Scientist: Which surface of the target does this binder cover?

Colleague: A mostly helical face and an adjoining loop on a putative conserved secreted protein from Synechococcales. All structures and binding outcomes here come from computational prediction, with nothing measured experimentally.

Scientist: The target sequence is: MTALAVIAGTGSLAVTPLVAQAAVPAAQVRALNLARNTAVTENGGLSVYRPQPCMFQTSSGGGDCLVQNDPSGYTFQFLGGSPGWPEDGSDATTETEIQISPDGRTVDSIIYNGSPR

The starting design, a 91-residue minibinder, is: MLRKFKVKFPDGDVLTFEIEPGEEERKFKDENGNDVTVQYYEETFTDEDGNEMISVFIEIKIGDRQYTVSAEIPASEFDKKIQELIVTHEI

Predicted starting complex, target first:
Amino acid sequence: MTALAVIAGTGSLAVTPLVAQAAVPAAQVRALNLARNTAVTENGGLSVYRPQPCMFQTSSGGGDCLVQNDPSGYTFQFLGGSPGWPEDGSDATTETEIQISPDGRTVDSIIYNGSPR
Amino acid sequence: MLRKFKVKFPDGDVLTFEIEPGEEERKFKDENGNDVTVQYYEETFTDEDGNEMISVFIEIKIGDRQYTVSAEIPASEFDKKIQELIVTHEI
Repeated sequence: MTALAVIAGTGSLAVTPLVAQAAVPAAQVRALNLARNTAVTENGGLSVYRPQPCMFQTSSGGGDCLVQNDPSGYTFQFLGGSPGWPEDGSDATTETEIQISPDGRTVDSIIYNGSPR
Repeated sequence: MLRKFKVKFPDGDVLTFEIEPGEEERKFKDENGNDVTVQYYEETFTDEDGNEMISVFIEIKIGDRQYTVSAEIPASEFDKKIQELIVTHEI
């Protein structure tokens, strides 16, 4: 893979030979947003529920919350808690596992949504 | 930049409110004196054609009722389209 040059206004800098990082595919970002928003809706809204921070990590496509990414789609598995969790030190109260279609637009299955397993 | 929103409810009522980028929650009273809490999340991404998109999620709690709005909007149309939002779900 070929490194990309970074151009500064008045000159060029040597660019390291590292491969440019690929952007997270749009379908994966769509899937992350859909899975997060579905969990919020299923768990009573943001006034009572907060999904795990990796479900907000769009630049990584869900980080550690993404547990399956193949031609059948995207599966996210994540914890949730009360507002302020996890920073306030409270326990997770919810676990959610959701499969999203390959184009990121359809919830194919809510595999689990309940107390942490 | 200040975001000015207009959201249409299933009964035809309209709620308008403003959110600063980075602001996650705003509380106010509507014209009827009901307590309103708006919770807001937005994120950008690039679609398959290279267009910059903004994904928004808005939760609106009015009295004892609760609604969500989800939309993916091209950045070039964002200011217009957030004036045309419709409730996606009632919780």

What happens with p.Phe57Asp, in the binder's fifth strand?

Colleague: It is expected to hurt. Phe57 rests against target Asn37, Val40 and Leu46. Aspartate instead forms a salt bridge with target Arg36 and a hydrogen bond to Asn37, but the binder shifts and its Glu48 loses a salt bridge to target Arg30. The polar gains apparently cannot repay the losses.

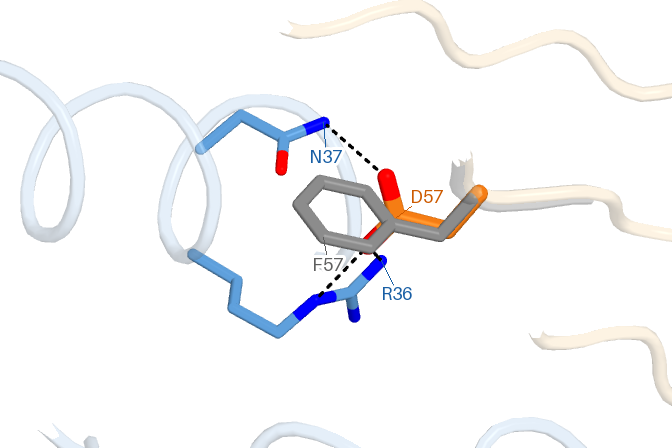
The p.Phe57Asp site, with the old binder laid onto the new pose, shows the old side chain in gray, the new in orange, and target Arg36 and Asn37 in blue. These views use one predicted model apiece and draw its polar contacts as dashes; only those that persist from model to model count as bonds in the text.

Scientist: And p.Glu59Ala, along the same strand?

Colleague: That variant is predicted to bind more weakly. Glu59 lies against target Gly45 and Leu46 and hydrogen-bonds to the Leu46 backbone. Alanine still touches Leu46, but its methyl group cannot make that bond, which may be why the binder moves.

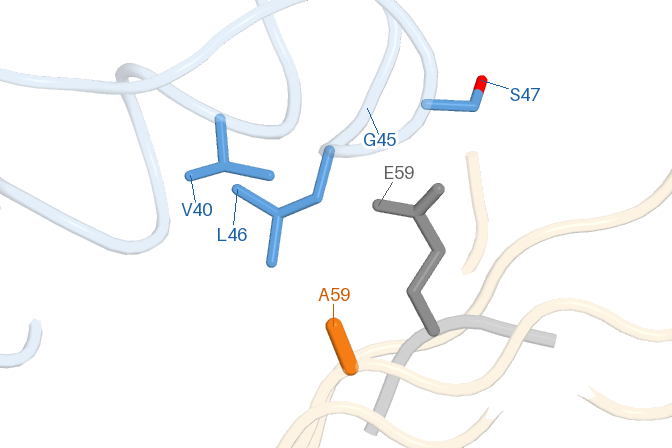
The p.Glu59Ala site is shown with target Gly45, Leu46 and Ser47.

Scientist: How does p.Phe57Ile fare?

Colleague: It is strongly disfavored by the calculation. No reliable binding arrangement emerges, so the new contacts are unknown. Isoleucine is hydrophobic, but its branched shape may be a poor substitute for a flat ring over target Val40 and Leu46.

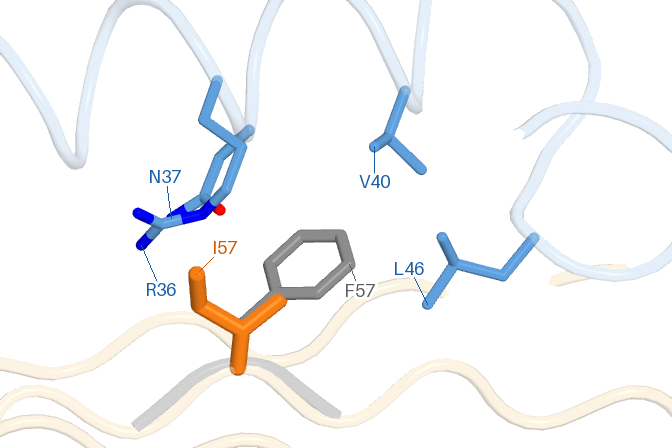
The p.Phe57Ile variant is laid onto the earlier pose, beside target Asn37, Val40 and Leu46.

Scientist: What about p.Asp47His, in the fourth strand, together with p.Glu59Gln?

Colleague: The pair is predicted to be very harmful. Asp47 only grazes target Ala26 and Arg30, while Glu59 bonds to the target loop. The variant cannot be placed with confidence, and neither replacement can be blamed separately.

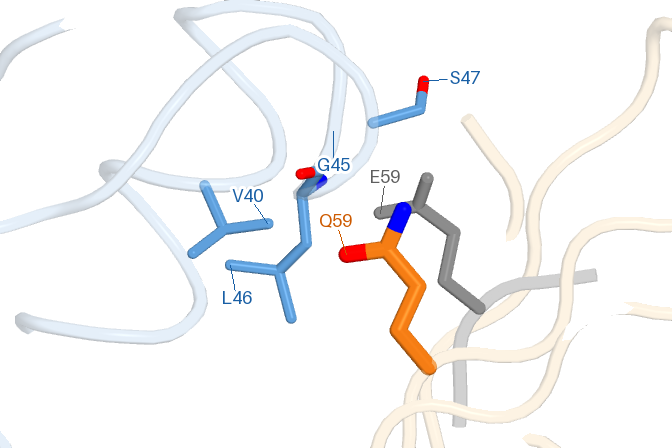
The p.Glu59Gln site appears with target Gly45, Leu46 and Ser47.

Scientist: And p.Thr46Asn, also in the fourth strand?

Colleague: It is predicted to be neutral. Either side chain just brushes target Ala26, so little seems at stake. The replacement is not kept.

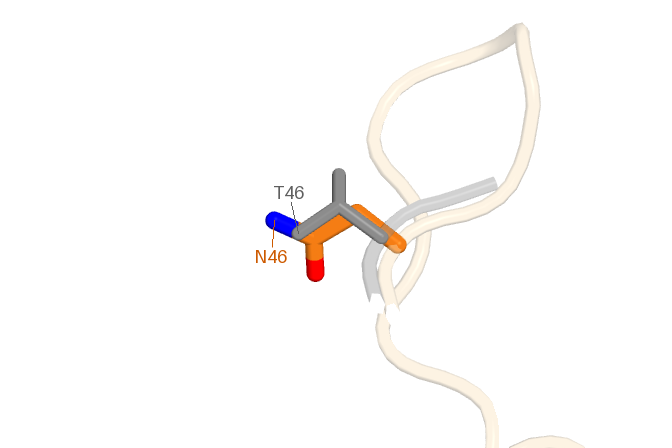
The p.Thr46Asn site has no target residue near enough to draw.

Scientist: What does p.Ile91Thr do, at the binder's C-terminus?

Colleague: It is predicted to be deleterious. Isoleucine sits against target Thr41 and Gly44, whereas the smaller, more polar threonine hardly reaches Thr41. Nonpolar bulk seems useful even at the chain's end.

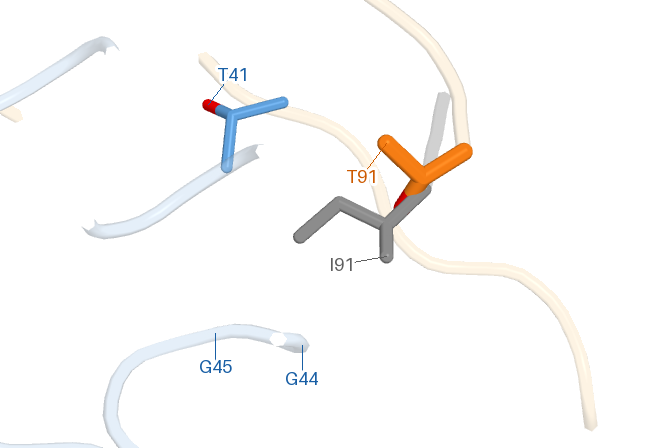
The p.Ile91Thr site is drawn with target Thr41, Gly44 and Gly45.

Scientist: How about p.Phe57His?

Colleague: It is expected to hurt badly, and no dependable pose emerges. Histidine keeps a flat ring, but a smaller, more polar one. Taken with aspartate and isoleucine, this suggests that the patch around target Val40 and Leu46 prefers both the shape and the hydrophobicity of phenylalanine.

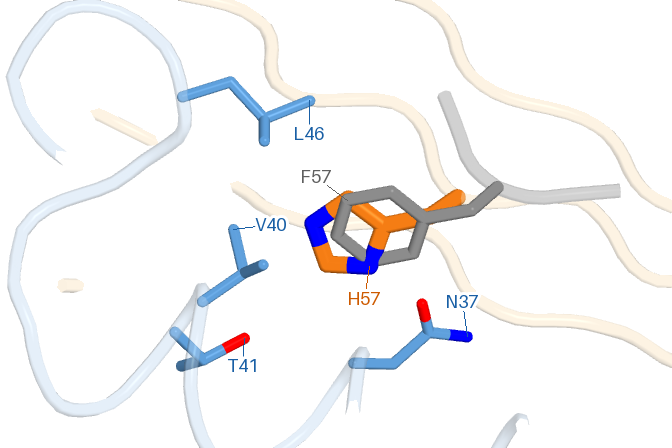
The p.Phe57His site is shown beside target Asn37, Val40 and Leu46.

Scientist: And p.Glu48Asp, in a binder loop?

Colleague: That variant is predicted to bind far more weakly. Glu48 touches target Ala26 and pairs with Arg30, while aspartate meets target Pro25 instead. Binder Glu72 also loses its salt bridge to Arg30. The charge is unchanged, so the shorter reach is the likely problem.

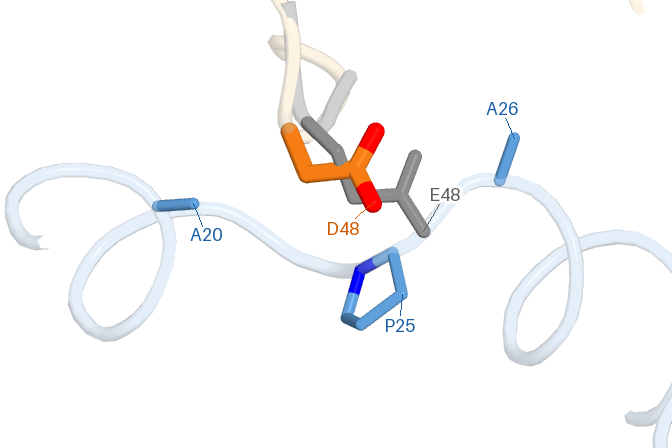
The p.Glu48Asp site, with the old binder laid onto the new pose, appears near target Pro25 and Ala26.

Scientist: What comes of p.Tyr41Leu, in the fourth strand?

Colleague: It is predicted to be harmless, with no clear gain, and is not kept. Tyrosine contacts target Arg36 and Phe56; leucine retains Phe56 and trades Arg36 for Leu46, apparently an even exchange.

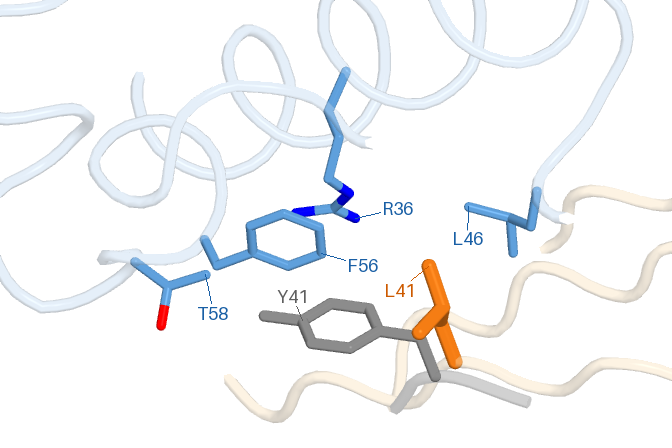
The p.Tyr41Leu site is drawn with target Arg36, Leu46 and Phe56.

Scientist: And p.Lys61Met, in the fifth strand?

Colleague: The calculation strongly disfavors it. Lysine only skims target Ser47, and methionine makes fuller contact there while removing a positive charge. The contacts do not explain this result.

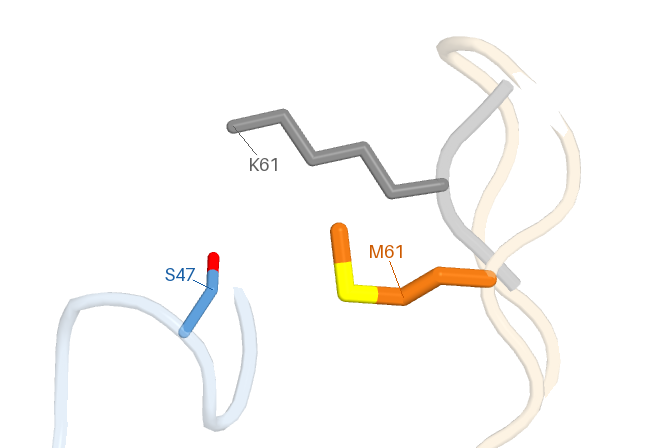
The p.Lys61Met site appears beside target Ser47.

Scientist: What about p.Glu59Arg?

Colleague: It is predicted to be highly deleterious. The binder has no trustworthy placement. A longer, positively charged side chain may fit poorly where glutamate meets target Gly45 and Leu46.

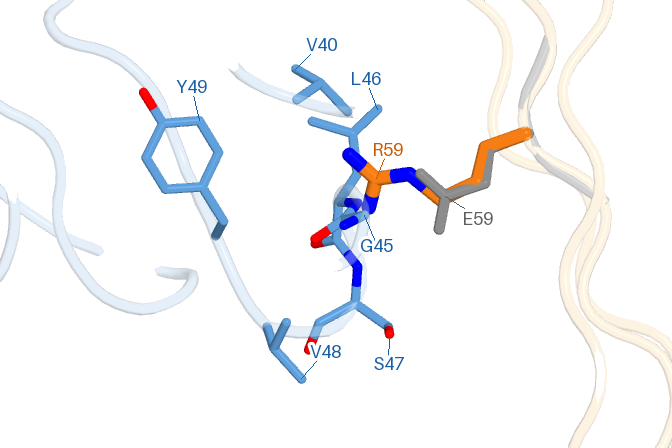
The p.Glu59Arg variant is laid onto the earlier pose, near target Gly45, Leu46, Ser47 and Tyr49.

Scientist: And p.Glu59Leu?

Colleague: It is expected to hurt. Like alanine, leucine touches target Leu46 without bonding to its backbone. The binder shifts, and its Glu48 parts from target Arg30. Nonpolar contact alone seems insufficient here, and the starting sequence remains the best design so far.

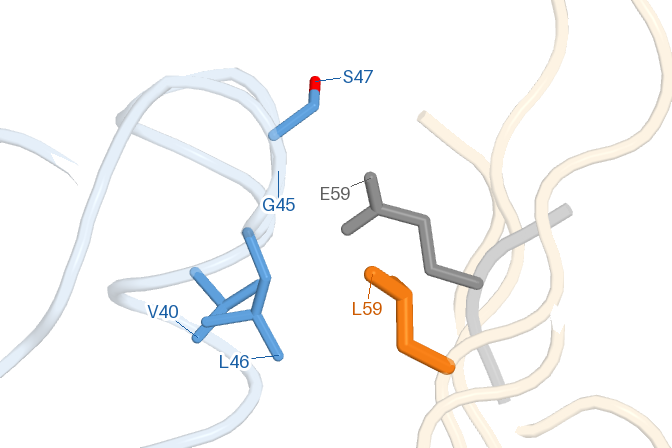
The p.Glu59Leu site is shown with target Val40, Gly45 and Leu46.

Scientist: How does p.Gln39Phe fare, in the fourth strand?

Colleague: This variant is predicted to bind more tightly and becomes the best design so far. Glutamine contacts target Leu46, while phenylalanine covers both Leu46 and Ser47. A broad nonpolar ring is plausibly a better partner for that leucine than a polar amide is.

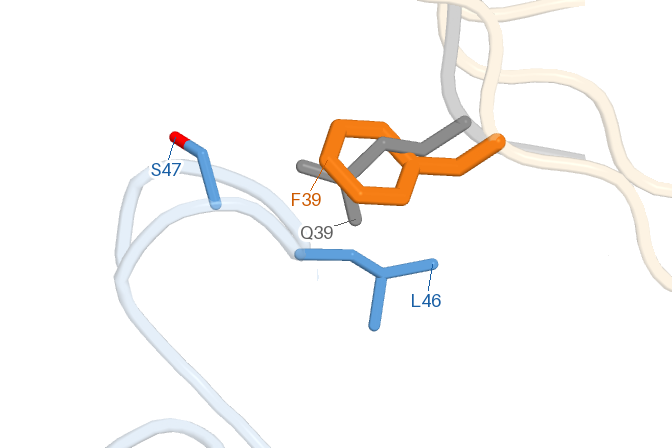
The p.Gln39Phe site is drawn with target Leu46 and Ser47.

Scientist: With binder Phe39 in place, what does p.Glu59Asn do?

Colleague: It is predicted to be beneficial, and it is carried forward. Asparagine gives up glutamate's close fit against target Gly45 and Leu46 but keeps the hydrogen bond to the Leu46 backbone. Alanine and leucine lack that bond, so a compact polar group may be what suits this spot. Arginine and glutamine are longer, though glutamine appears only alongside another replacement.

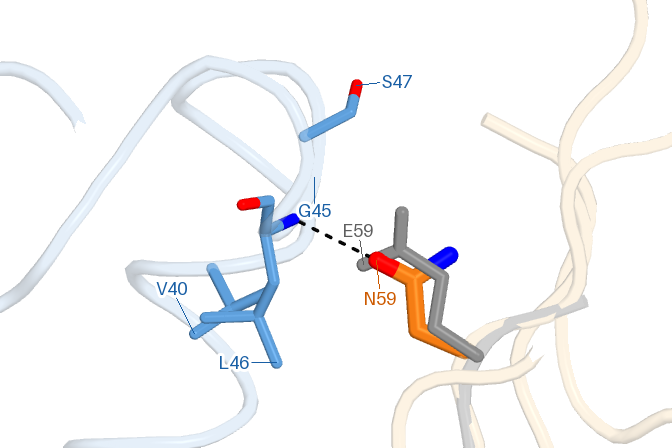
The p.Glu59Asn site appears with target Gly45, Leu46 and Ser47.

Scientist: What about p.Phe39Val combined with p.Tyr41Leu?

Colleague: Together they are expected to hurt greatly. Valine keeps target Leu46 but loses Ser47, and leucine keeps target Phe56 but loses Arg36. Gains elsewhere, including a hydrogen bond from binder Glu43 to target Thr58, apparently fail to compensate. This variant alone cannot say which ring is missed more.

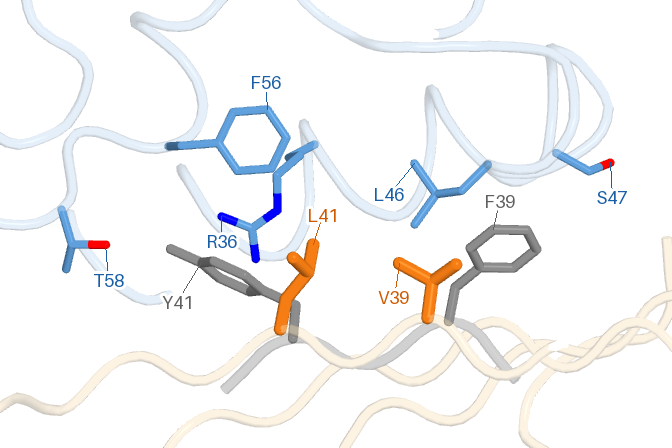
The p.Phe39Val and p.Tyr41Leu sites are shown with target Arg36, Leu46, Ser47 and Phe56.

Scientist: And p.Glu72Arg, in the sixth strand?

Colleague: It is predicted to be very harmful, leaving the binder's position uncertain. In the best design so far, Glu72 forms salt bridges with target Arg30 and Arg105. Reversing its charge probably turns attraction into repulsion.

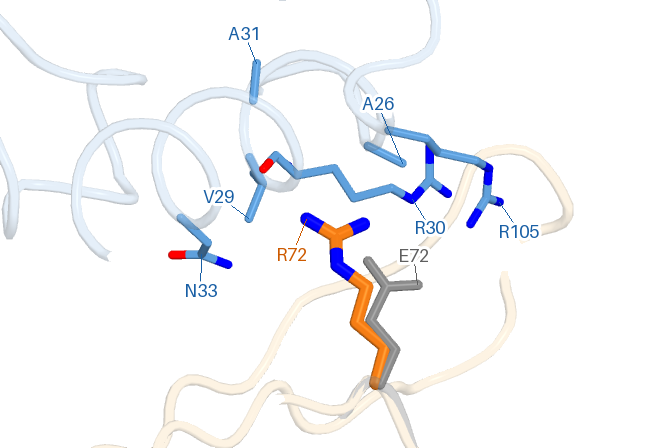
The p.Glu72Arg variant is laid onto the earlier pose, near target Arg30, Asn33 and Arg105.

Scientist: What does p.Phe39Val do by itself?

Colleague: That variant is predicted to bind much more weakly than the best design so far. Valine again touches target Leu46 and misses Ser47, suggesting that reach matters as well as hydrophobicity. Losing this ring is enough for a large setback, even with binder Tyr41 intact.

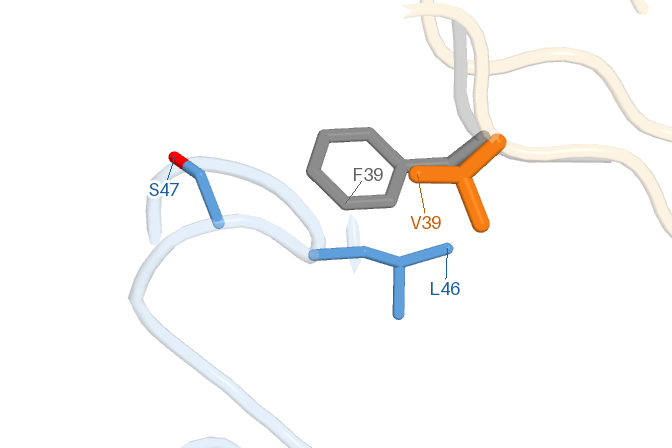
The p.Phe39Val site is drawn beside target Leu46 and Ser47.

Scientist: How about p.Glu43Leu with p.Ser55Asp, in the fourth and fifth strands?

Colleague: The pair is favored by the calculation, and both join the best design so far. Leu43 keeps glutamate's contact with target Thr58 and adds Phe56, a natural nonpolar partner. Where Ser55 hydrogen-bonds to target Asn33, aspartate rests against it, forms a salt bridge with Arg36 and hydrogen-bonds to Asn37. Binder Tyr41 also gains hydrogen bonds to target Arg36 and Asn37, although binder Phe45 leaves target Ala26. Either replacement, or both, could be responsible.

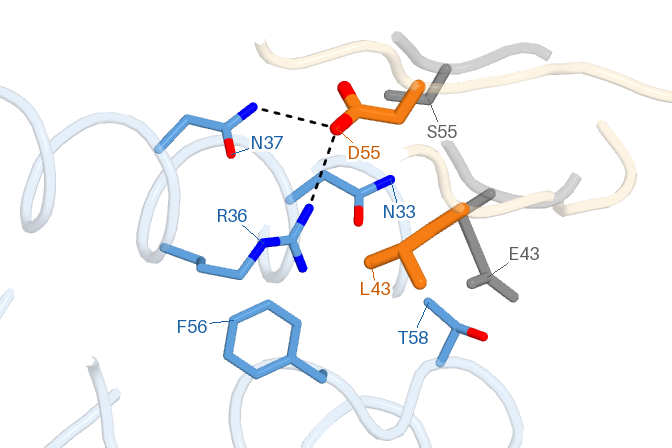
The p.Glu43Leu and p.Ser55Asp sites appear with target Asn33, Arg36, Asn37, Phe56 and Thr58.

Scientist: And p.Glu48Tyr with p.Asn59Gly?

Colleague: That combination is strongly disfavored by the calculation. Tyrosine lies against target Ala23 and Pro25, giving up the Arg30 salt bridge, while glycine scarcely meets target Leu46 and loses the backbone bond. The binder shifts, and its Tyr41 loses the hydrogen bonds to target Arg36 and Asn37. Both replacements remove polar links, so their effects cannot be separated.

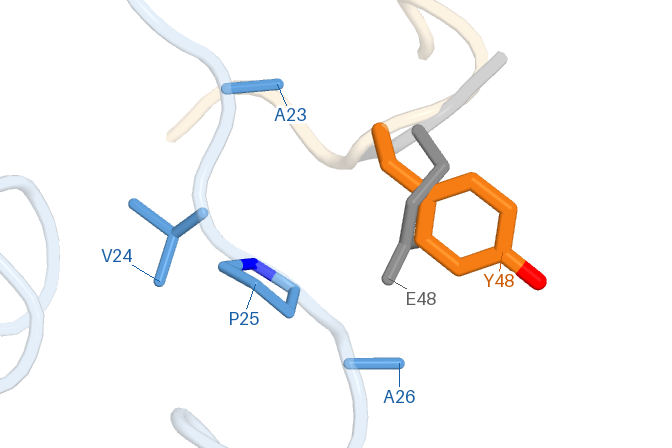
The p.Glu48Tyr site, with the old binder laid onto the new pose, is shown near target Ala23, Pro25 and Ala26.

Scientist: Which design is best overall?

Colleague: The one carrying p.Gln39Phe, p.Glu43Leu, p.Ser55Asp and p.Glu59Asn. It is predicted to bind far more tightly than the start, with a confidently modelled interface.

Its sequence is: MLRKFKVKFPDGDVLTFEIEPGEEERKFKDENGNDVTVFYYELTFTDEDGNEMIDVFINIKIGDRQYTVSAEIPASEFDKKIQELIVTHEI

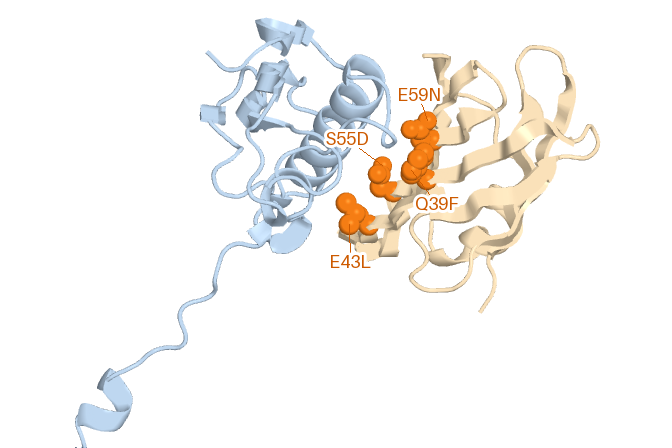
The whole final complex shows the target in pale blue, the binder in pale orange, and side chains that differ from the start as orange spheres.

Scientist: So what does this target want from a binder?

Colleague: The predictions favor nonpolar cover around target Leu46, supplied by phenylalanines at binder positions 39 and 57, and a compact polar residue at 59, asparagine, bonding to that leucine's backbone. Binder Ile91 adds nonpolar contact at target Thr41 and Gly44.

They also favor acidic side chains facing the target's arginines, with binder Glu48 and Glu72 reaching Arg30. Binder Asp55, by target Arg36, and binder Leu43, by target Phe56, are supported only as a pair. Binder position 41 tolerates leucine in the starting design, though its tyrosine makes hydrogen bonds in the final one.

In the binder, the predictions argue against shortening Glu48, putting arginine at 59 or 72, making 59 nonpolar, or using methionine at 61 or threonine at 91. They also disfavor trading either phenylalanine at 39 or 57 for a smaller side chain, even a hydrophobic one.